# Designing a nanobody against RNA polymerase subunit Rpo6

How does a binder hold a surface that is both greasy and charged? The target is Rpo6, a DNA-directed RNA polymerase subunit from the TACK group of archaea. Its site spans helices and loops, mixing leucine, proline and methionine with acidic and basic residues. A binder must cover nonpolar carbon without stranding polar groups away from water.

Target sequence: MSKGNTSSSKFQVKIGPPWLTRFEKARILGIRALQISFGAPVLIPVEESENIDAIKIAERELEMGVLPIVIVRWTPEGRVQDIPLKFLKLSPP

Starting nanobody sequence: QVQLQESGGGLVQPGGSLRLSCAASGTDIRYLLLGWYRQAPGKERELVASINGYDSTNYAESVEGRFTISRDNVKNTLYLQMNSLKPEDTAMYYCRDKFRDSWGQGTQVTVSS

Every structure and binding outcome here is a prediction from a computed model, not a measurement. Numbering runs sequentially along each chain and follows no antibody scheme.

Each trial makes one mutation in the baseline, the best design so far, which at first is the starting nanobody.

## Trial 1: T27D

Judged against the baseline, T27D confers diminished predicted binding. The binder's Thr27, in CDR1, has no steady contact with the target, yet with aspartate the model cannot place the binder reliably. The contacts do not explain this.

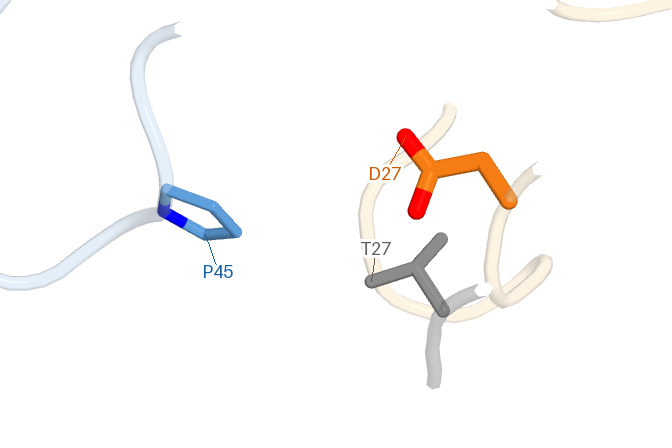
T27D near target Pro45, with the old side chain gray, the new one orange and target residues blue. Only one of the repeated predictions is pictured each time, with dashes for its possible hydrogen bonds; some don't hold up in repeat predictions, and the text doesn't count them.

## Trial 2: F99R

The binder is altered by F99R, and its predicted grip is greatly loosened. Phe99, in CDR3, lies against target Arg60, Glu63 and Met64, and its backbone hydrogen-bonds to Arg60. Arginine leaves the docking uncertain, perhaps because a flexible cation cannot reproduce the ring's packing.

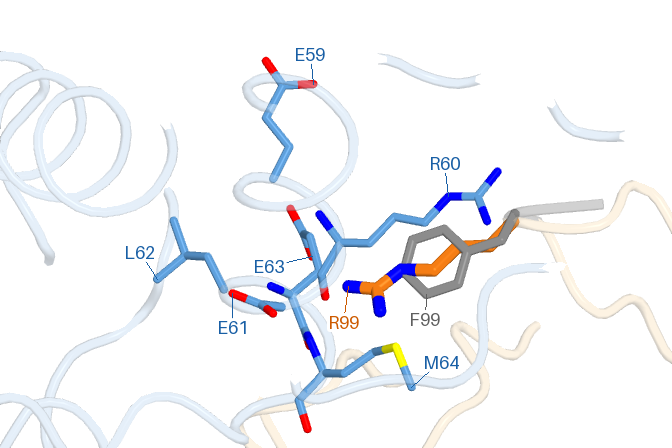
F99R laid onto the earlier pose, with target residues Glu59 through Met64.

## Trial 3: T27F

For T27F, predicted affinity declines steeply from the baseline. No dependable binding geometry emerges, although Thr27 has no steady contact to lose. Since both a charged and an aromatic replacement fare poorly, threonine may help shape CDR1.

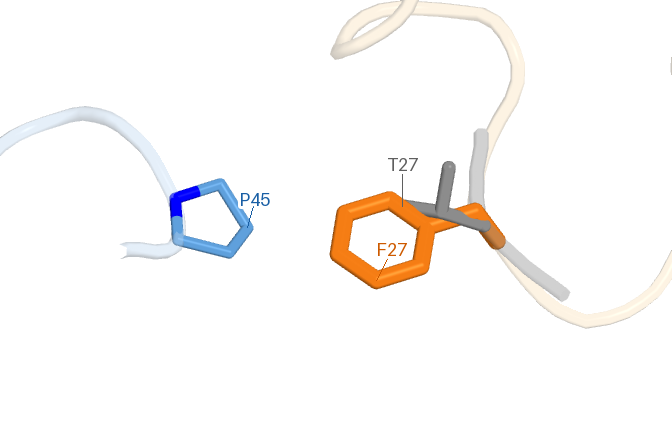
T27F near target Pro45.

## Trial 4: F99G

Consider F99G. Predicted affinity is sharply lowered, and the complex becomes ill defined. Glycine could still make the backbone hydrogen bond, but it has no side chain to cover target Arg60, Glu63 and Met64. It may also make CDR3 floppier.

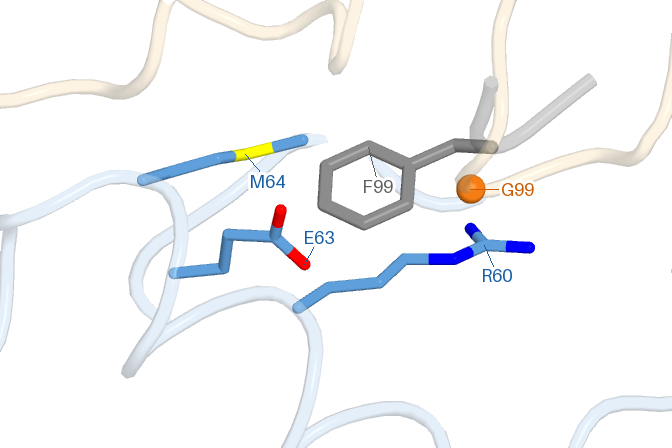
F99G with target Arg60, Glu63 and Met64.

## Trial 5: Y31S

Relative to the baseline, Y31S gives a roughly equivalent binder in the model. Tyr31, in CDR1, rests on target Pro45, and the much smaller serine does too. The tyrosine ring apparently adds little here. With no gain, the baseline keeps Tyr31.

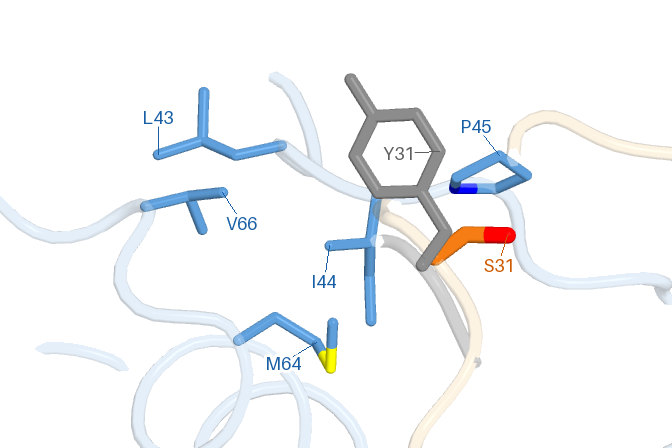
Y31S with target Leu43, Ile44, Pro45, Met64 and Val66.

## Trial 6: R100Y

Here R100Y is examined, and predicted binding is greatly diminished. Arg100, in CDR3, forms a salt bridge with target Glu50 while sitting near the like charge of target Arg60. Neutral tyrosine yields no settled complex, suggesting that the attraction outweighs the repulsion.

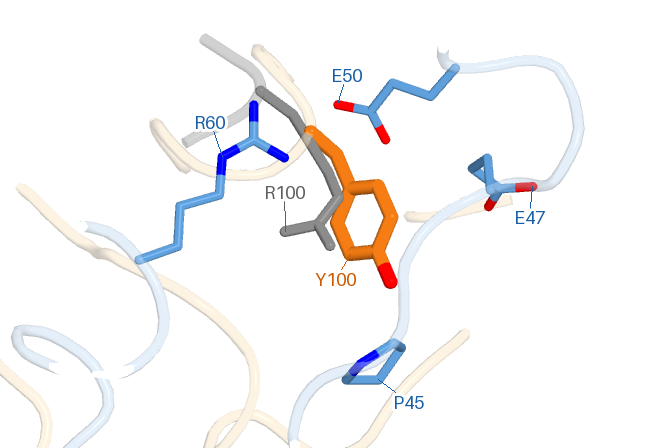
R100Y with target Pro45, Glu47, Glu50 and Arg60.

## Trial 7: Y54F

Judged against the baseline, Y54F confers improved predicted binding. In CDR2, phenylalanine meets the same target residues as tyrosine: Gly65, Leu85, Lys86 and Leu90. Only the hydroxyl is gone, so the gain plausibly comes from no longer burying a polar group among leucines. Phe54 joins the baseline.

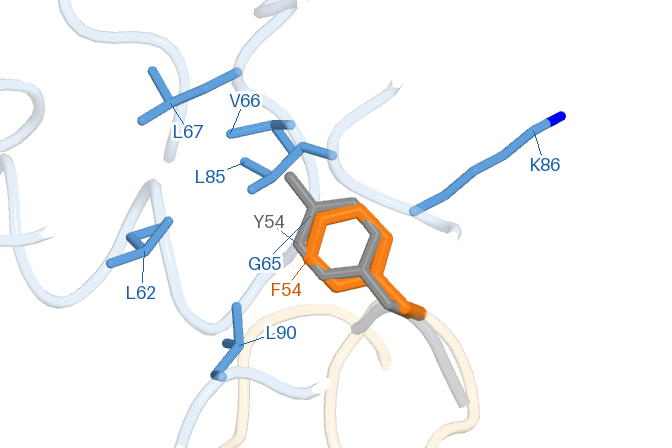
Y54F with nearby target residues, including Gly65, Leu85, Lys86 and Leu90.

## Trial 8: Y31W

The binder is altered by Y31W, and its predicted grip is tightened. In the current baseline, Tyr31 touches target Pro45 and Met64. Tryptophan keeps Pro45 and trades Met64 for Ile44 and Val66. Its broader ring probably reaches nonpolar surface that both tyrosine and serine miss. Trp31 is carried forward alongside Phe54.

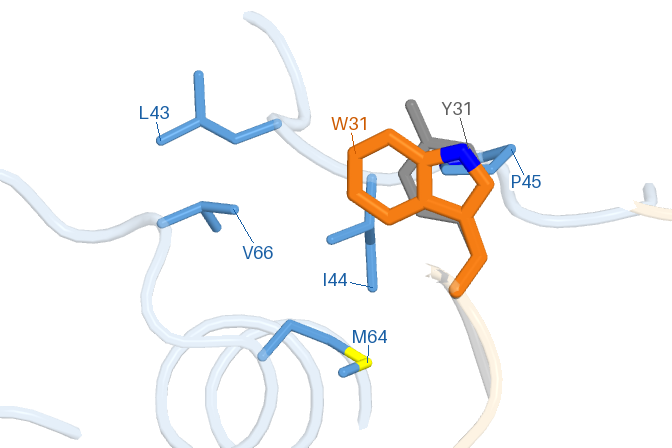
Y31W with target Leu43, Ile44, Pro45, Met64 and Val66.

## Trial 9: F99H

For F99H, predicted affinity falls far below the baseline, with no trustworthy placement of the binder. Histidine is flat and aromatic, but smaller and more polar than phenylalanine. Aromaticity alone seems insufficient against target Met64 and the carbon stems of Arg60 and Glu63.

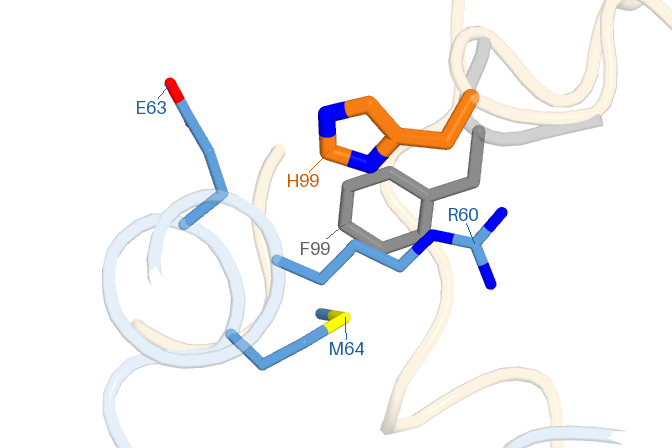
F99H laid onto the earlier pose, with target Arg60, Glu63 and Met64.

## Trial 10: R100A

Consider R100A. Predicted affinity is sharply lowered, and the binder's position is unresolved. Alanine removes both the salt bridge to target Glu50 and the charge near Arg60. Large tyrosine and small alanine fare alike, which points to the lost positive charge as the likely cause.

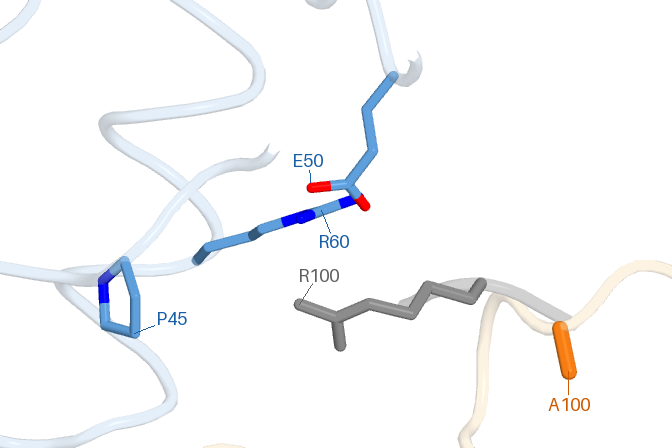
R100A laid onto the earlier pose, with target Pro45, Glu50 and Arg60.

## Trial 11: L33I

Relative to the baseline, L33I makes a much poorer binder in the model. Leu33, in CDR1, leans on target Glu63, whereas the isoleucine variant docks without confidence. These residues are isomers, so shape probably matters: isoleucine branches closer to the backbone.

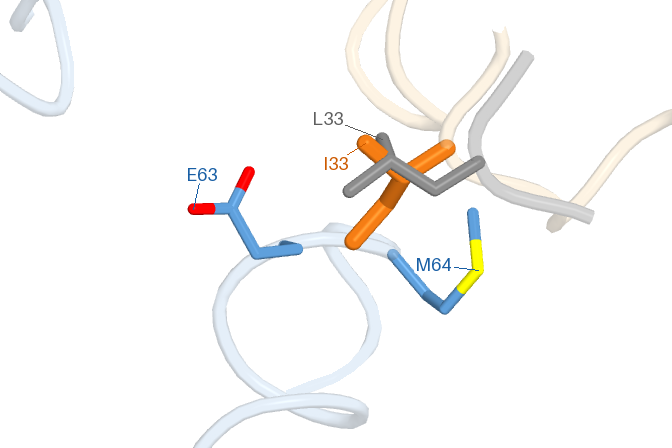
L33I laid onto the earlier pose, with target Glu63 and Met64.

## Trial 12: G53A

Here G53A is examined, and predicted binding is greatly diminished. Gly53, in CDR2, makes a backbone-to-backbone hydrogen bond with target Glu63. With alanine, no convincing arrangement is found. The added methyl may crowd this close approach or disfavor a loop conformation open to glycine.

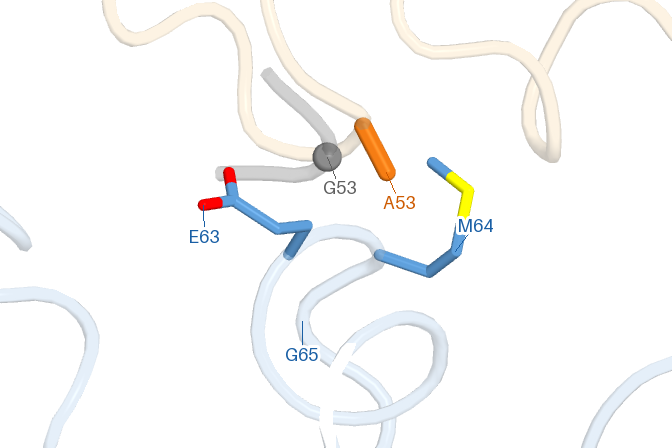
G53A laid onto the earlier pose, with target Glu63, Met64 and Gly65.

## Trial 13: L33D

Judged against the baseline, L33D confers much weaker predicted binding, and the docking is again uncertain. Aspartate replaces leucine's nonpolar contact with a negative charge that would sit near target Glu63. Repulsion may contribute, but the neutral isoleucine result suggests that losing leucine's fit is enough.

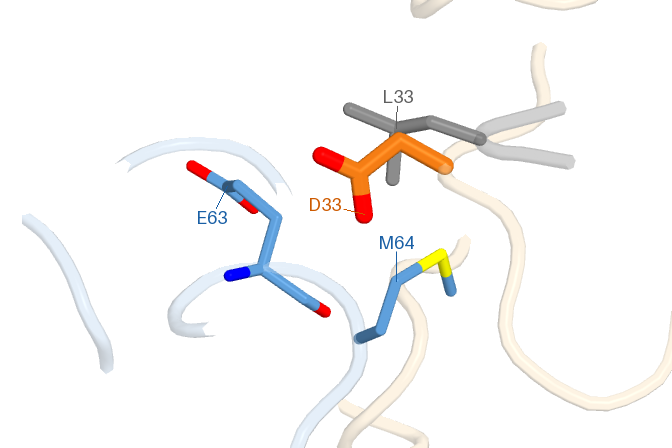
L33D laid onto the earlier pose, with target Glu63 and Met64.

## Trial 14: F54I

The binder is altered by F54I, and its predicted grip is greatly loosened. Isoleucine keeps target Gly65 and Lys86 but loses Leu85 and Leu90. The backbone hydrogen bond from binder Gly53 to target Glu63 also disappears. The ring, shared by tyrosine and phenylalanine, seems needed to reach the leucines and seat CDR2.

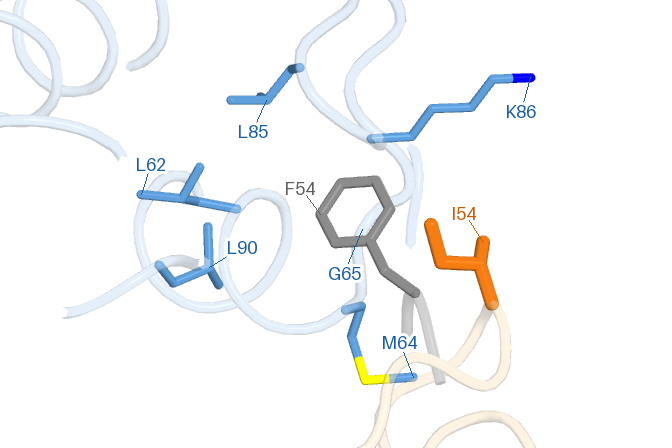
F54I with nearby target residues, including Gly65, Leu85, Lys86 and Leu90.

## Trial 15: F99M

For F99M, predicted affinity drops steeply from the baseline, and no clear binding mode appears. Methionine is nonpolar but flexible, and offers no flat face to target Arg60, Glu63 and Met64. Taken with arginine, glycine and histidine, it suggests that both shape and hydrophobicity count here.

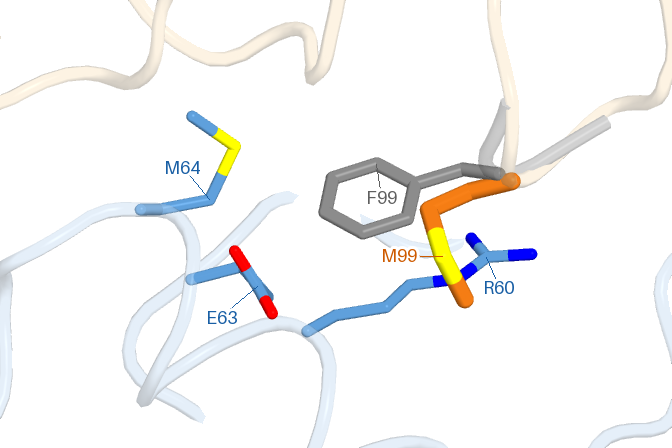
F99M laid onto the earlier pose, with target Arg60, Glu63 and Met64.

## Trial 16: N52Y

Consider N52Y. Predicted affinity is sharply lowered. Asn52, in CDR2, only grazes target Glu63 and Leu90, yet tyrosine leaves the complex poorly determined. Such light contacts explain little, though a bulky ring may disturb the binder's neighboring Gly53 and Phe54.

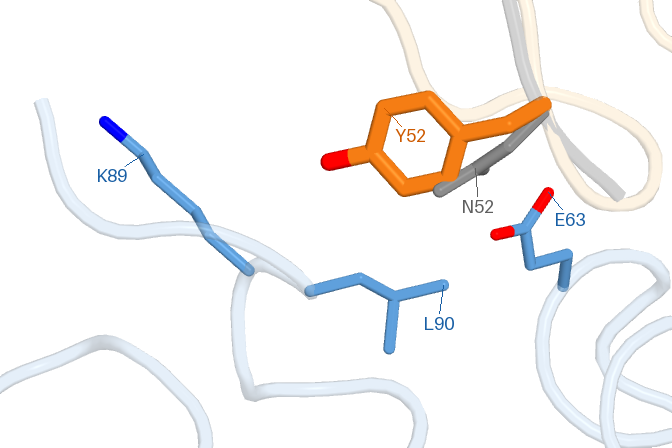
N52Y with target Glu63, Lys89 and Leu90.

## Trial 17: S56Q

Relative to the baseline, S56Q makes a better binder in the model. Ser56, in CDR2, merely brushes target Lys89. Glutamine hydrogen-bonds to the backbone of target Lys86, Leu88 and Leu90. Its extra length probably brings an amide, able to both donate and accept, within reach of those peptide groups. Gln56 is kept.

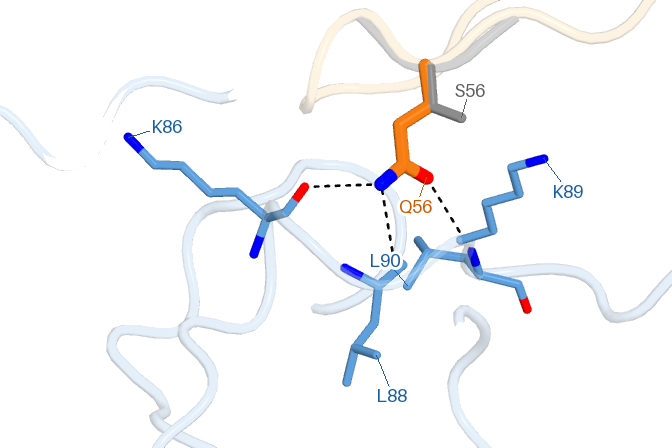
S56Q with target Lys86, Leu88, Lys89 and Leu90.

## The design with Y31W, Y54F and S56Q

The best design carries these three mutations and is predicted to bind far better than the start, although confidence in its interface is only moderate.

Final nanobody sequence: QVQLQESGGGLVQPGGSLRLSCAASGTDIRWLLLGWYRQAPGKERELVASINGFDQTNYAESVEGRFTISRDNVKNTLYLQMNSLKPEDTAMYYCRDKFRDSWGQGTQVTVSS

Some contacts shift in this model. Trp31 rests on target Ile44 and Pro45, and Leu33 touches Met64 as well as Glu63. Phe99 keeps its packing without the earlier backbone hydrogen bond.

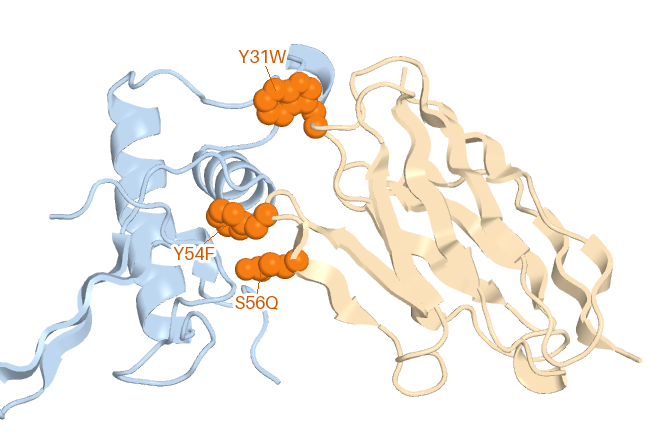
The final complex, with the target pale blue, the binder pale orange and side chains that differ from the start as orange spheres.

## What this target wants from a binder

The predictions favor rings matched to each nonpolar patch: tryptophan at binder position 31 over target Ile44 and Pro45, phenylalanine at 54 against Leu85 and Leu90, and phenylalanine at 99 across Arg60, Glu63 and Met64. Beside target Glu63, they favor leucine at 33 and glycine at 53.

For polar contacts, they favor arginine at 100 to pair with target Glu50, and glutamine at 56 to reach the backbone of Lys86, Leu88 and Leu90.

They argue against neutralizing position 100, replacing the ring at 54 with a branched side chain, adding bulk at 52 or 53, and exchanging Thr27, Leu33 or Phe99. Even a conservative swap, or one at a residue with no steady target contact, can carry a large predicted cost.